Scientist: The target is a Halobacterial output domain-containing protein from Halomicroarcula: MTANKEKDDTADSTVTEATQSLSYDIGETEPPSIAVVKAVAAVTGKDVRDLAPLYEVINPDHLDGIFDDLDGAAHSHAEVSLQFNGCAVTVTTESVHVRRCE

The starting nanobody is: QVQLVESGGGLVRPGGSLRLSCAASGSTSRILDTGWYRQAPGKQRELVARIYILGQTNYADSVKGRFTISRDNAKNAVYLQMNSLKPEDTAVYYCNAAVLGRGPRDYWGQGTQVTVSS

Predicted starting complex, target first:
């Protein structure tokens, strides 16, 4: 798991967390929906039970289905963006990028 | 969905040890955490130990240093090693899993009795 540098114009850098952003590599058999929950839990420092549920912002089955494509490499450029637990989340075929929002 | 099966309960003397096992089947790739709860007669069910998908653990204060939760992902199994058992550990122990889905979903095993007695 690679921590990304912070690049932010805001004057508020209230650092009560160790990480403001994160790039998470999705495991080979890992559902993207699970990767999102793990990445956001890591950025926020919360236990997964304390997060607002993913289904409030996207159906986890539908999210997983976008990237579970049998058509081959043509879908390697798919990208889904969402707001989840105060974080901006971008999901690609291979990774989840999370940035904490203020 | 997810089925949970506990094993390893029984009768043991104070100071003894037991190892509980929880085997999960079904949609196990969607499990967010797995834990052990217990319920003694006349008491509310309480968390004993939990292991989260990222590997963090949480223990009730009453069992810290005596109980250890662990996970074997290849077997879809979670274990509770219980050492230095006391009469107050007597309860039905339940496996629980939180599963990612279209809503909050907790799955429970049927429970296994642990009795600590002279």
């Amino acid at each position: 798991m690679t921590a990304n540098k912070e690049k932010d114009d805001t004057a508020d850098s209230t650092v009560t967390e160790a990480t403001q952003s994160l790039s998470y590599d999705i495991g080979e058999t890992e559902p993207p929906s699970i990767a999102v929950v793990k990445a956001v839990a890591a950025v926020t420092g919360k236990d997964v039970r304390d997060l607002a549920p993913l289904y409030e912002v996207i159906n986890p089955d539908h999210l997983d289905g976008i990237f579970d494509d049998l058509d081959g490499a043509a879908h390697s450029h798919a990208e889904v963006s969402l707001q989840f637990n105060g974080c901006a989340v971008t999901v690609t075929t291979e990774s989840v990028h999370v940035r904490r929002c203020e | 969905q997810v089925q949970l099966v506990e094993s390893g309960g029984g009768l043991v003397r104070p100071g003894g040890s037991l190892r509980l096992s929880c085997a999960a089947s079904g949609s196990t790739s969607r499990i967010l955490d797995t834990g052990w709860y217990r319920q003694a007669p006349g008491k509310q069910r309480e968390l004993v130990a939990r292991i989260y998908i990222l590997g963090q653990t949480n223990y009730a204060d009453s069992v810290k240093g005596r109980f250890t939760i662990s996970r074997d992902n290849a077997k879809n199994a979670v274990y509770l090693q219980m050492n230095s058992l006391k009469p107050e550990d007597t309860a039905v122990y339940y496996c629980n899993a939180a599963v990612l889905g279209r809503g909050p979903r907790d799955y429970w095993g049927q429970g296994t009795q642990v009795t600590v007695s002279s």

Numbering each chain sequentially, how does it sit?

Colleague: Every structure and outcome here is computed, not measured. The nanobody lies against a mostly helical surface. Its Leu32 and Leu100 cover target Ile34 and Val37, while its Arg30 pairs with target Asp61 and Asp64. Target Arg49 forms salt bridges with binder Asp33 and Asp106. This is our template until a design improves on it.

Scientist: Is the binder improved by Asn96Trp+Asp106Tyr?

Colleague: It appears not; predicted binding worsens greatly. Both CDR3 residues hold target Arg49 in the template, by a hydrogen bond and a salt bridge. Bulky, uncharged rings probably disrupt that, though no reliable pose emerges.

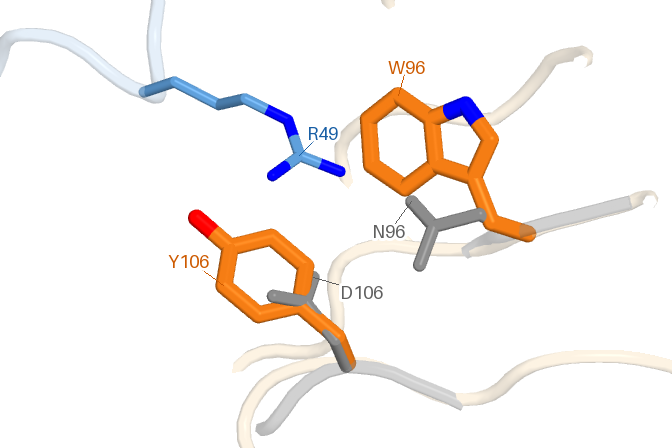
Asn96Trp+Asp106Tyr overlaid on the template pose near target Arg49, with old side chains gray, new ones orange and target residues blue. Only one of the repeated predictions is pictured each time, with dashes for its possible hydrogen bonds; the text counts only contacts that most of the models share.

Scientist: Is Ser29Arg+Gly103Ser+Pro104Met an improvement or a regression?

Colleague: A predicted regression, with an uncertain pose. Binder Ser29 originally rests on target Pro31, and binder Pro104 on target Tyr55. Replacing both glycine and proline may also reshape CDR3.

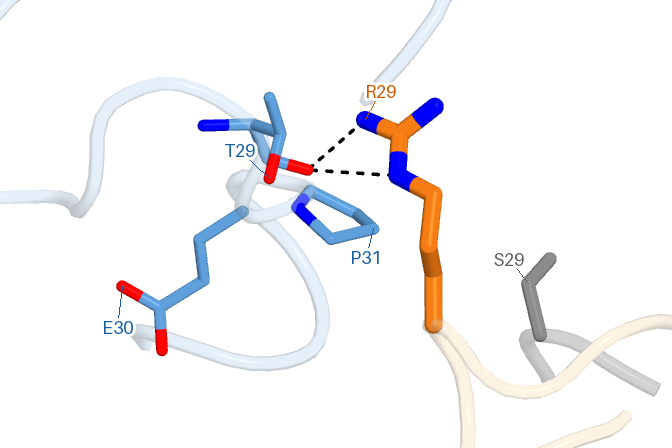
Ser29Arg beside target Thr29, Glu30 and Pro31.

Scientist: Where does Leu54Tyr+Ala97Trp belong: stronger, weaker or unchanged?

Colleague: Much weaker, as modelled. In the template, Leu54 meets target Lys38 and Ala97 grazes target Arg49. Larger rings may not fit, but there is no dependable pose to check.

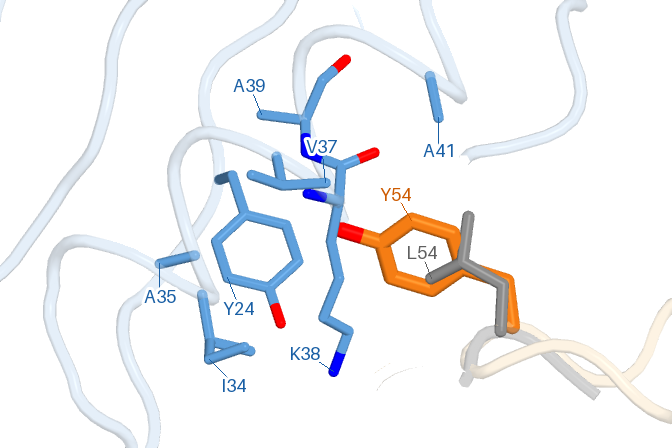
Leu54Tyr overlaid on the template pose near target Tyr24 and Lys38.

Scientist: Imagine only Thr57Ile+Asp106Glu changes. How does affinity compare?

Colleague: Predicted affinity is higher, making this the template. Binder position 57 has no stable contact either way. Glu106 keeps the bridge to target Arg49, and its extra reach may help, though neither replacement is isolated. Binder Ile53 and Arg105 gain contacts with target Val48, while binder Ser29 leaves target Pro31.

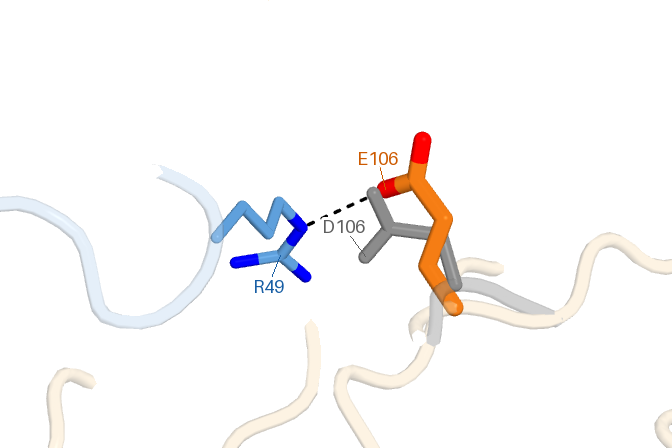
Asp106Glu beside target Arg49, with the old binder overlaid on the new pose.

Scientist: How does binding shift, if at all, with Asn96Asp+Gly101Tyr?

Colleague: Downward, in the prediction. Despite its negative charge, binder Asp96 loses asparagine's hydrogen bond to target Arg49. The new tyrosine only brushes target Pro60, and binder Leu100 loses contact with target Leu54 and Pro60.

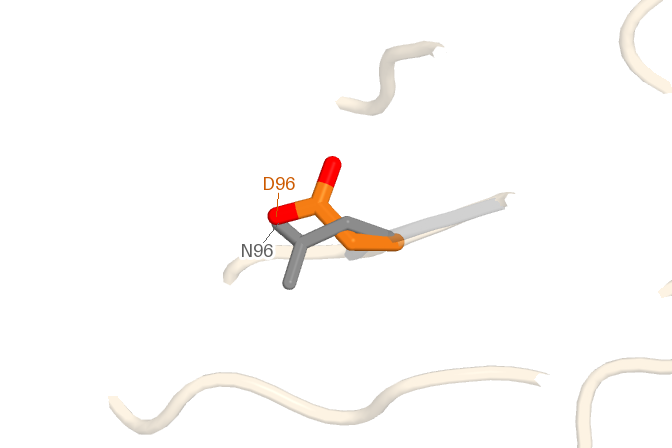
Asn96Asp in the new pose, with no target residue close enough to draw.

Scientist: Suppose Leu32Phe+Glu106Tyr is present. Is the binder poorer?

Colleague: Yes, far poorer by prediction, and it cannot be placed reliably. Tyrosine removes a charge paired with target Arg49. Phenylalanine may crowd target Ile34, Val37 and Val48, where the leucine fits.

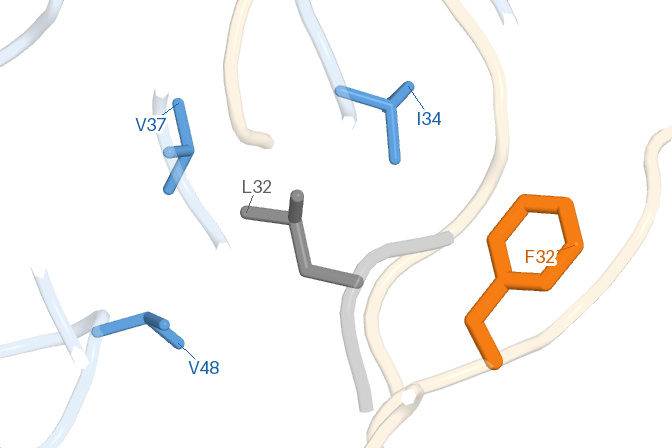
Leu32Phe overlaid on the template pose near target Ile34, Val37 and Val48.

Scientist: Does Asp33Asn+Gly101Pro+Arg105Ile improve it?

Colleague: Apparently not; computed binding falls sharply, leaving the pose unresolved. Asparagine cannot keep the salt bridge to target Arg49, and isoleucine's side chain cannot replace arginine's hydrogen bonds to the backbone of target Val48 and Leu51. Proline may also constrain CDR3.

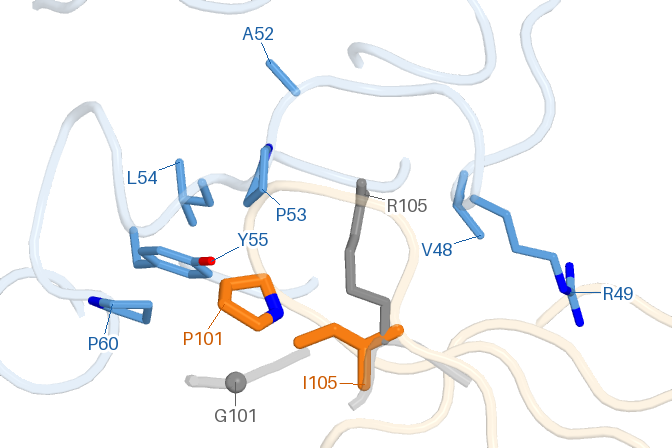
Gly101Pro+Arg105Ile overlaid on the template pose near target Val48, Pro53 and Tyr55.

Scientist: Is Leu32Phe+Arg102Lys a step forward or back?

Colleague: A large predicted step back, without a trustworthy pose. Binder Arg102 only skims target Tyr55 and Asn59, and lysine keeps its charge. Suspicion falls on phenylalanine crowding the hydrophobic patch again, although it never appears alone.

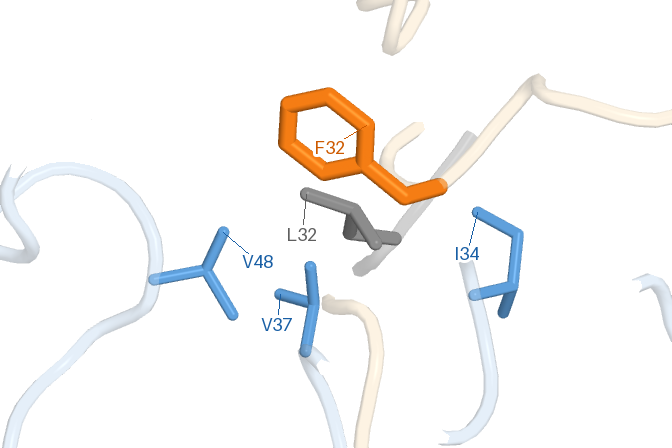
Leu32Phe beside target Ile34, Val37 and Val48.

Scientist: Sort Asp33Thr+Arg50Ala+Ile53Gly: stronger, weaker or no change?

Colleague: A far weaker predicted binder, in a shifted pose. Binder positions 33 and 50 lose their salt bridges to target Arg49 and Asp47, respectively. Glycine gives up isoleucine's packing against target Lys38 and Val48. Both charge pairing and surface coverage seem to suffer.

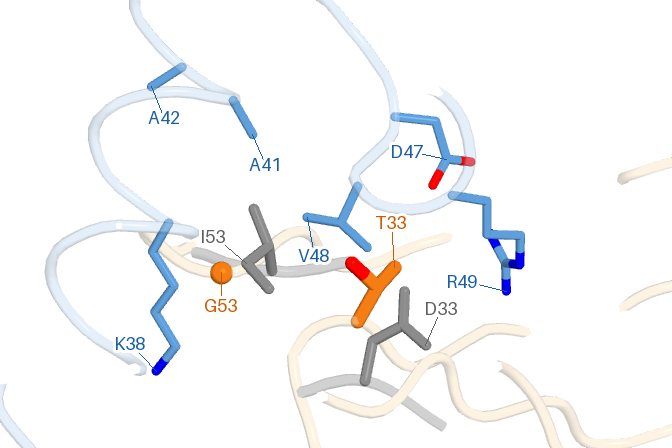
Asp33Thr+Ile53Gly near target Lys38, Val48 and Arg49.

Scientist: Picture the template with Leu54Asp+Leu100Phe+Glu106Asp. How does affinity compare?

Colleague: Expected affinity is much lower, and the pose is unclear. Asp54 puts a charge where leucine meets target Tyr24, Lys38 and Ala42, while Phe100 may overfill the space by target Ile34 and Pro60. Binder Asp106 is less suspect, since it bridges target Arg49 in the starting design.

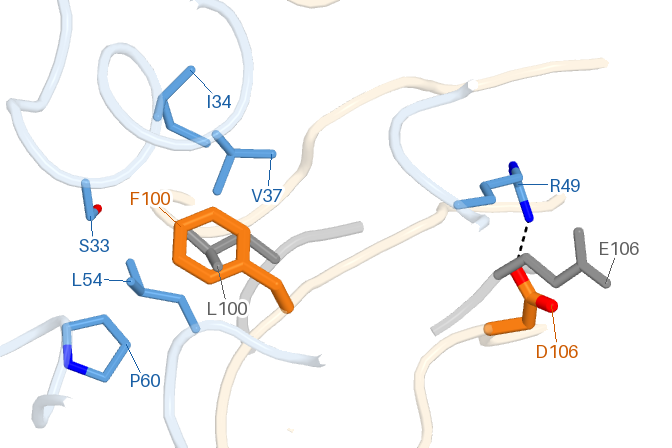
Leu100Phe+Glu106Asp near target Ile34, Arg49 and Pro60.

Scientist: Which way, if any, does Ala98Asp+Arg105Ser+Glu106Asp move binding?

Colleague: Steeply downward in the model, with no settled pose. Binder Ala98 lies against target Arg49, where there may be little room for aspartate. Serine is probably too short to reach the target backbone and Pro53 as binder Arg105 does.

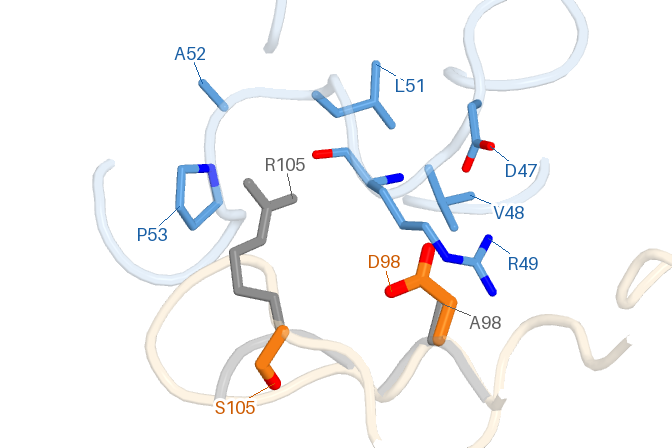
Ala98Asp+Arg105Ser overlaid on the template pose near target Val48, Arg49 and Pro53.

Scientist: With Asp33Glu+Asn58Gly+Pro104Ile, does the binder become poorer?

Colleague: No, it is predicted to be better, and becomes the template. The pose shifts, with Glu33 still bridging target Arg49 but no longer near the like charge of target Asp47. Ile104 reaches target Val48, whereas the proline has no lasting contact. Binder position 58 stays off the interface. Less repulsion and new hydrophobic packing could both contribute.

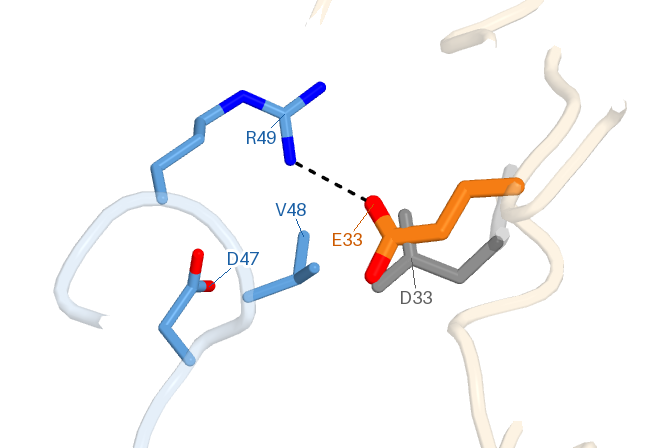
Asp33Glu beside target Asp47, Val48 and Arg49.

Scientist: Is it improved by Arg30Lys+Arg105Pro?

Colleague: It appears so; predicted binding rises, and both replacements join the template. Lys30 keeps the bridges to target Asp61 and Asp64 and the packing against Ile34, and adds target Pro31. Binder Arg105 has no stable contact by now, nor does proline. Proline might steady CDR3, whose Leu100 regains target Pro60, but the credit cannot be divided.

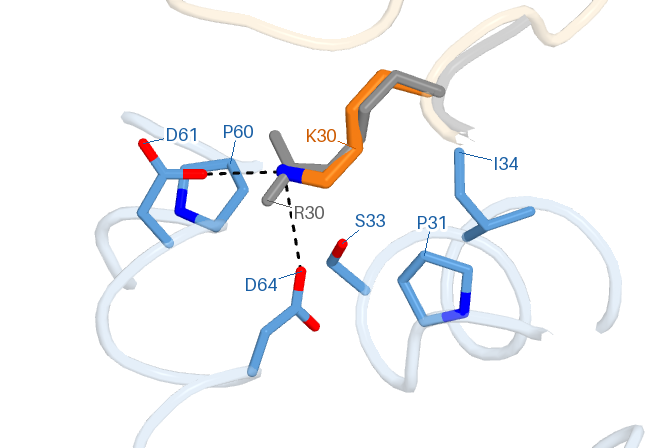
Arg30Lys near target Pro31, Ile34, Asp61 and Asp64.

Scientist: Is Lys30Arg+Arg50Tyr an improvement or a regression?

Colleague: A severe computed regression, with no convincing pose. Earlier templates tolerate Arg30, which points toward Tyr50. Yet binder Arg50 merely sits near the like charge of target Arg49, so the contacts don't explain the loss.

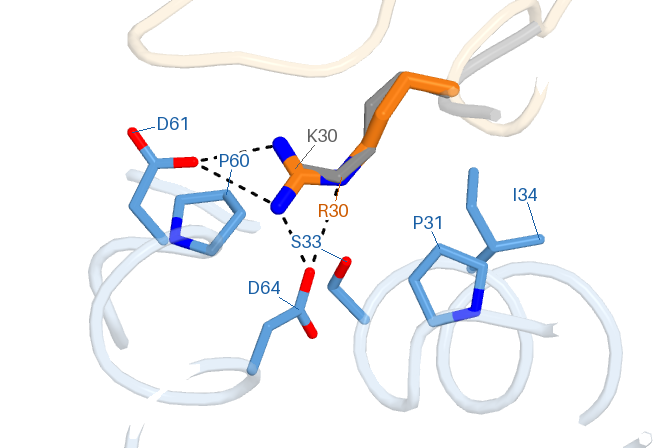
Lys30Arg near target Pro31, Asp61 and Asp64.

Scientist: Is Leu100Pro+Arg102Ile+Gly103Tyr stronger, weaker or the same?

Colleague: Far weaker by prediction, and docked differently. Binder position 100 leaves target Ser33, Ile34, Val37 and Pro60 for Arg49. Position 102 trades target Tyr55 for Gly45, and Tyr103 lands on target Ala42. CDR3 probably loses both its hydrophobic anchor and its shape.

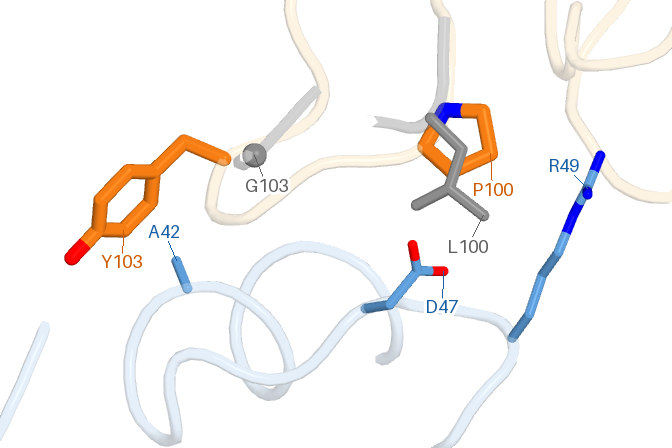
Leu100Pro+Gly103Tyr near target Ala42, Asp47 and Arg49, with the old binder overlaid on the new pose.

Scientist: Imagine Ser29Tyr+Lys30His+Ile53Arg. How does its affinity compare?

Colleague: Modelled affinity is far lower, and placement is uncertain. Mostly neutral histidine is unlikely to keep lysine's salt bridges. Arginine brings positive charge beside target Lys38, where isoleucine also covers target Val37, Ala41 and Val48. Tyrosine may crowd target Pro31.

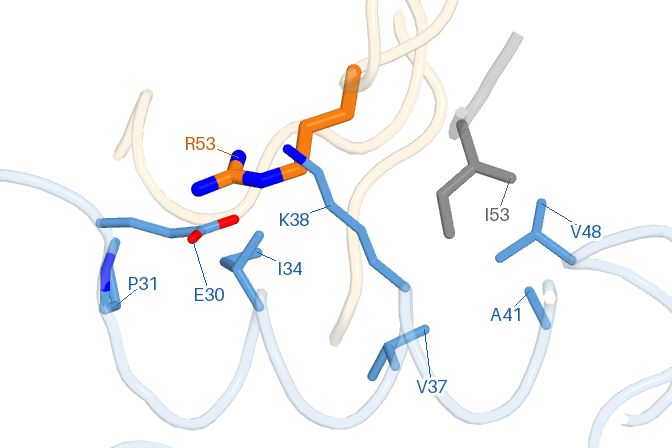
Ile53Arg overlaid on the template pose near target Val37, Lys38, Ala41 and Val48.

Scientist: How does binding shift with Lys30Phe+Arg50Tyr?

Colleague: Sharply downward in the prediction, with no reliable pose. Phenylalanine cannot form salt bridges with target Asp61 and Asp64. However, binder Tyr50 also accompanies a large drop when position 30 stays positive, so either replacement could be responsible.

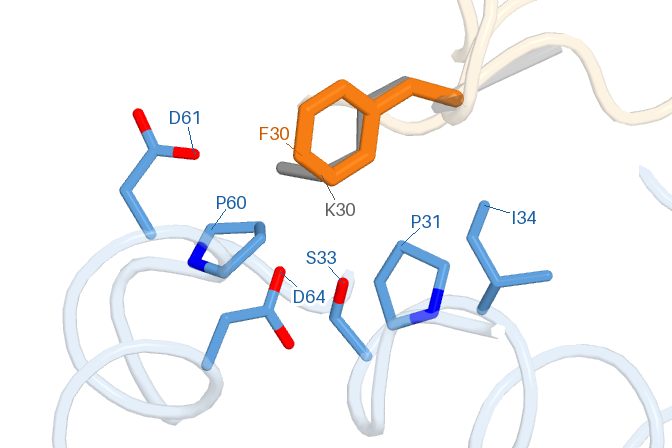
Lys30Phe overlaid on the template pose near target Pro31, Asp61 and Asp64.

Scientist: Which design is best overall?

Colleague: The one carrying Arg30Lys+Asp33Glu+Thr57Ile+Asn58Gly+Pro104Ile+Arg105Pro+Asp106Glu. It is predicted to bind far better than the start, with a confidently modelled interface. Its sequence is: QVQLVESGGGLVRPGGSLRLSCAASGSTSKILETGWYRQAPGKQRELVARIYILGQIGYADSVKGRFTISRDNAKNAVYLQMNSLKPEDTAVYYCNAAVLGRGIPEYWGQGTQVTVSS

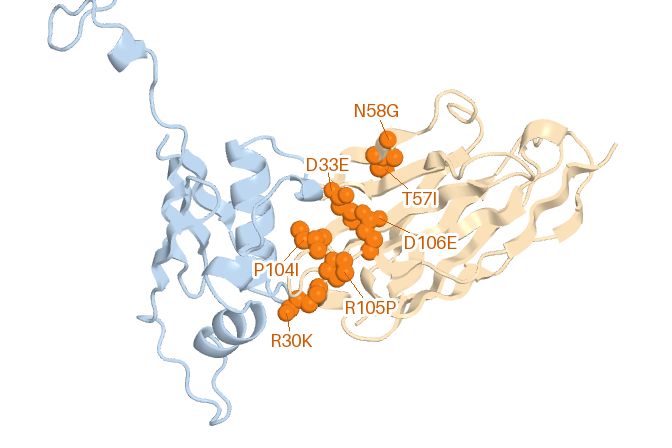
The final complex, with the target pale blue, the binder pale orange and side chains that differ from the start as orange spheres.

Scientist: What does this target want from a binder?

Colleague: The predictions favor hydrophobic packing flanked by salt bridges. Binder position 30 needs a positive side chain for target Asp61 and Asp64, and binder positions 33 and 106 need acids for target Arg49. The best design uses lysine and two glutamates, though each arrives with other replacements.

Aliphatic side chains suit the surface between them. Binder Leu32 and Leu100 cover target Ile34 and Val37, binder Ile53 and Leu54 lie along target Lys38, and binder Ile104 meets target Val48.

The predictions disfavor designs that neutralize those charges, put aromatic rings at binder positions 32, 54 or 100, or put charges at 53 or 54. They also favor leaving binder Arg50 and Asn96 alone. All of these are inferences from combined replacements.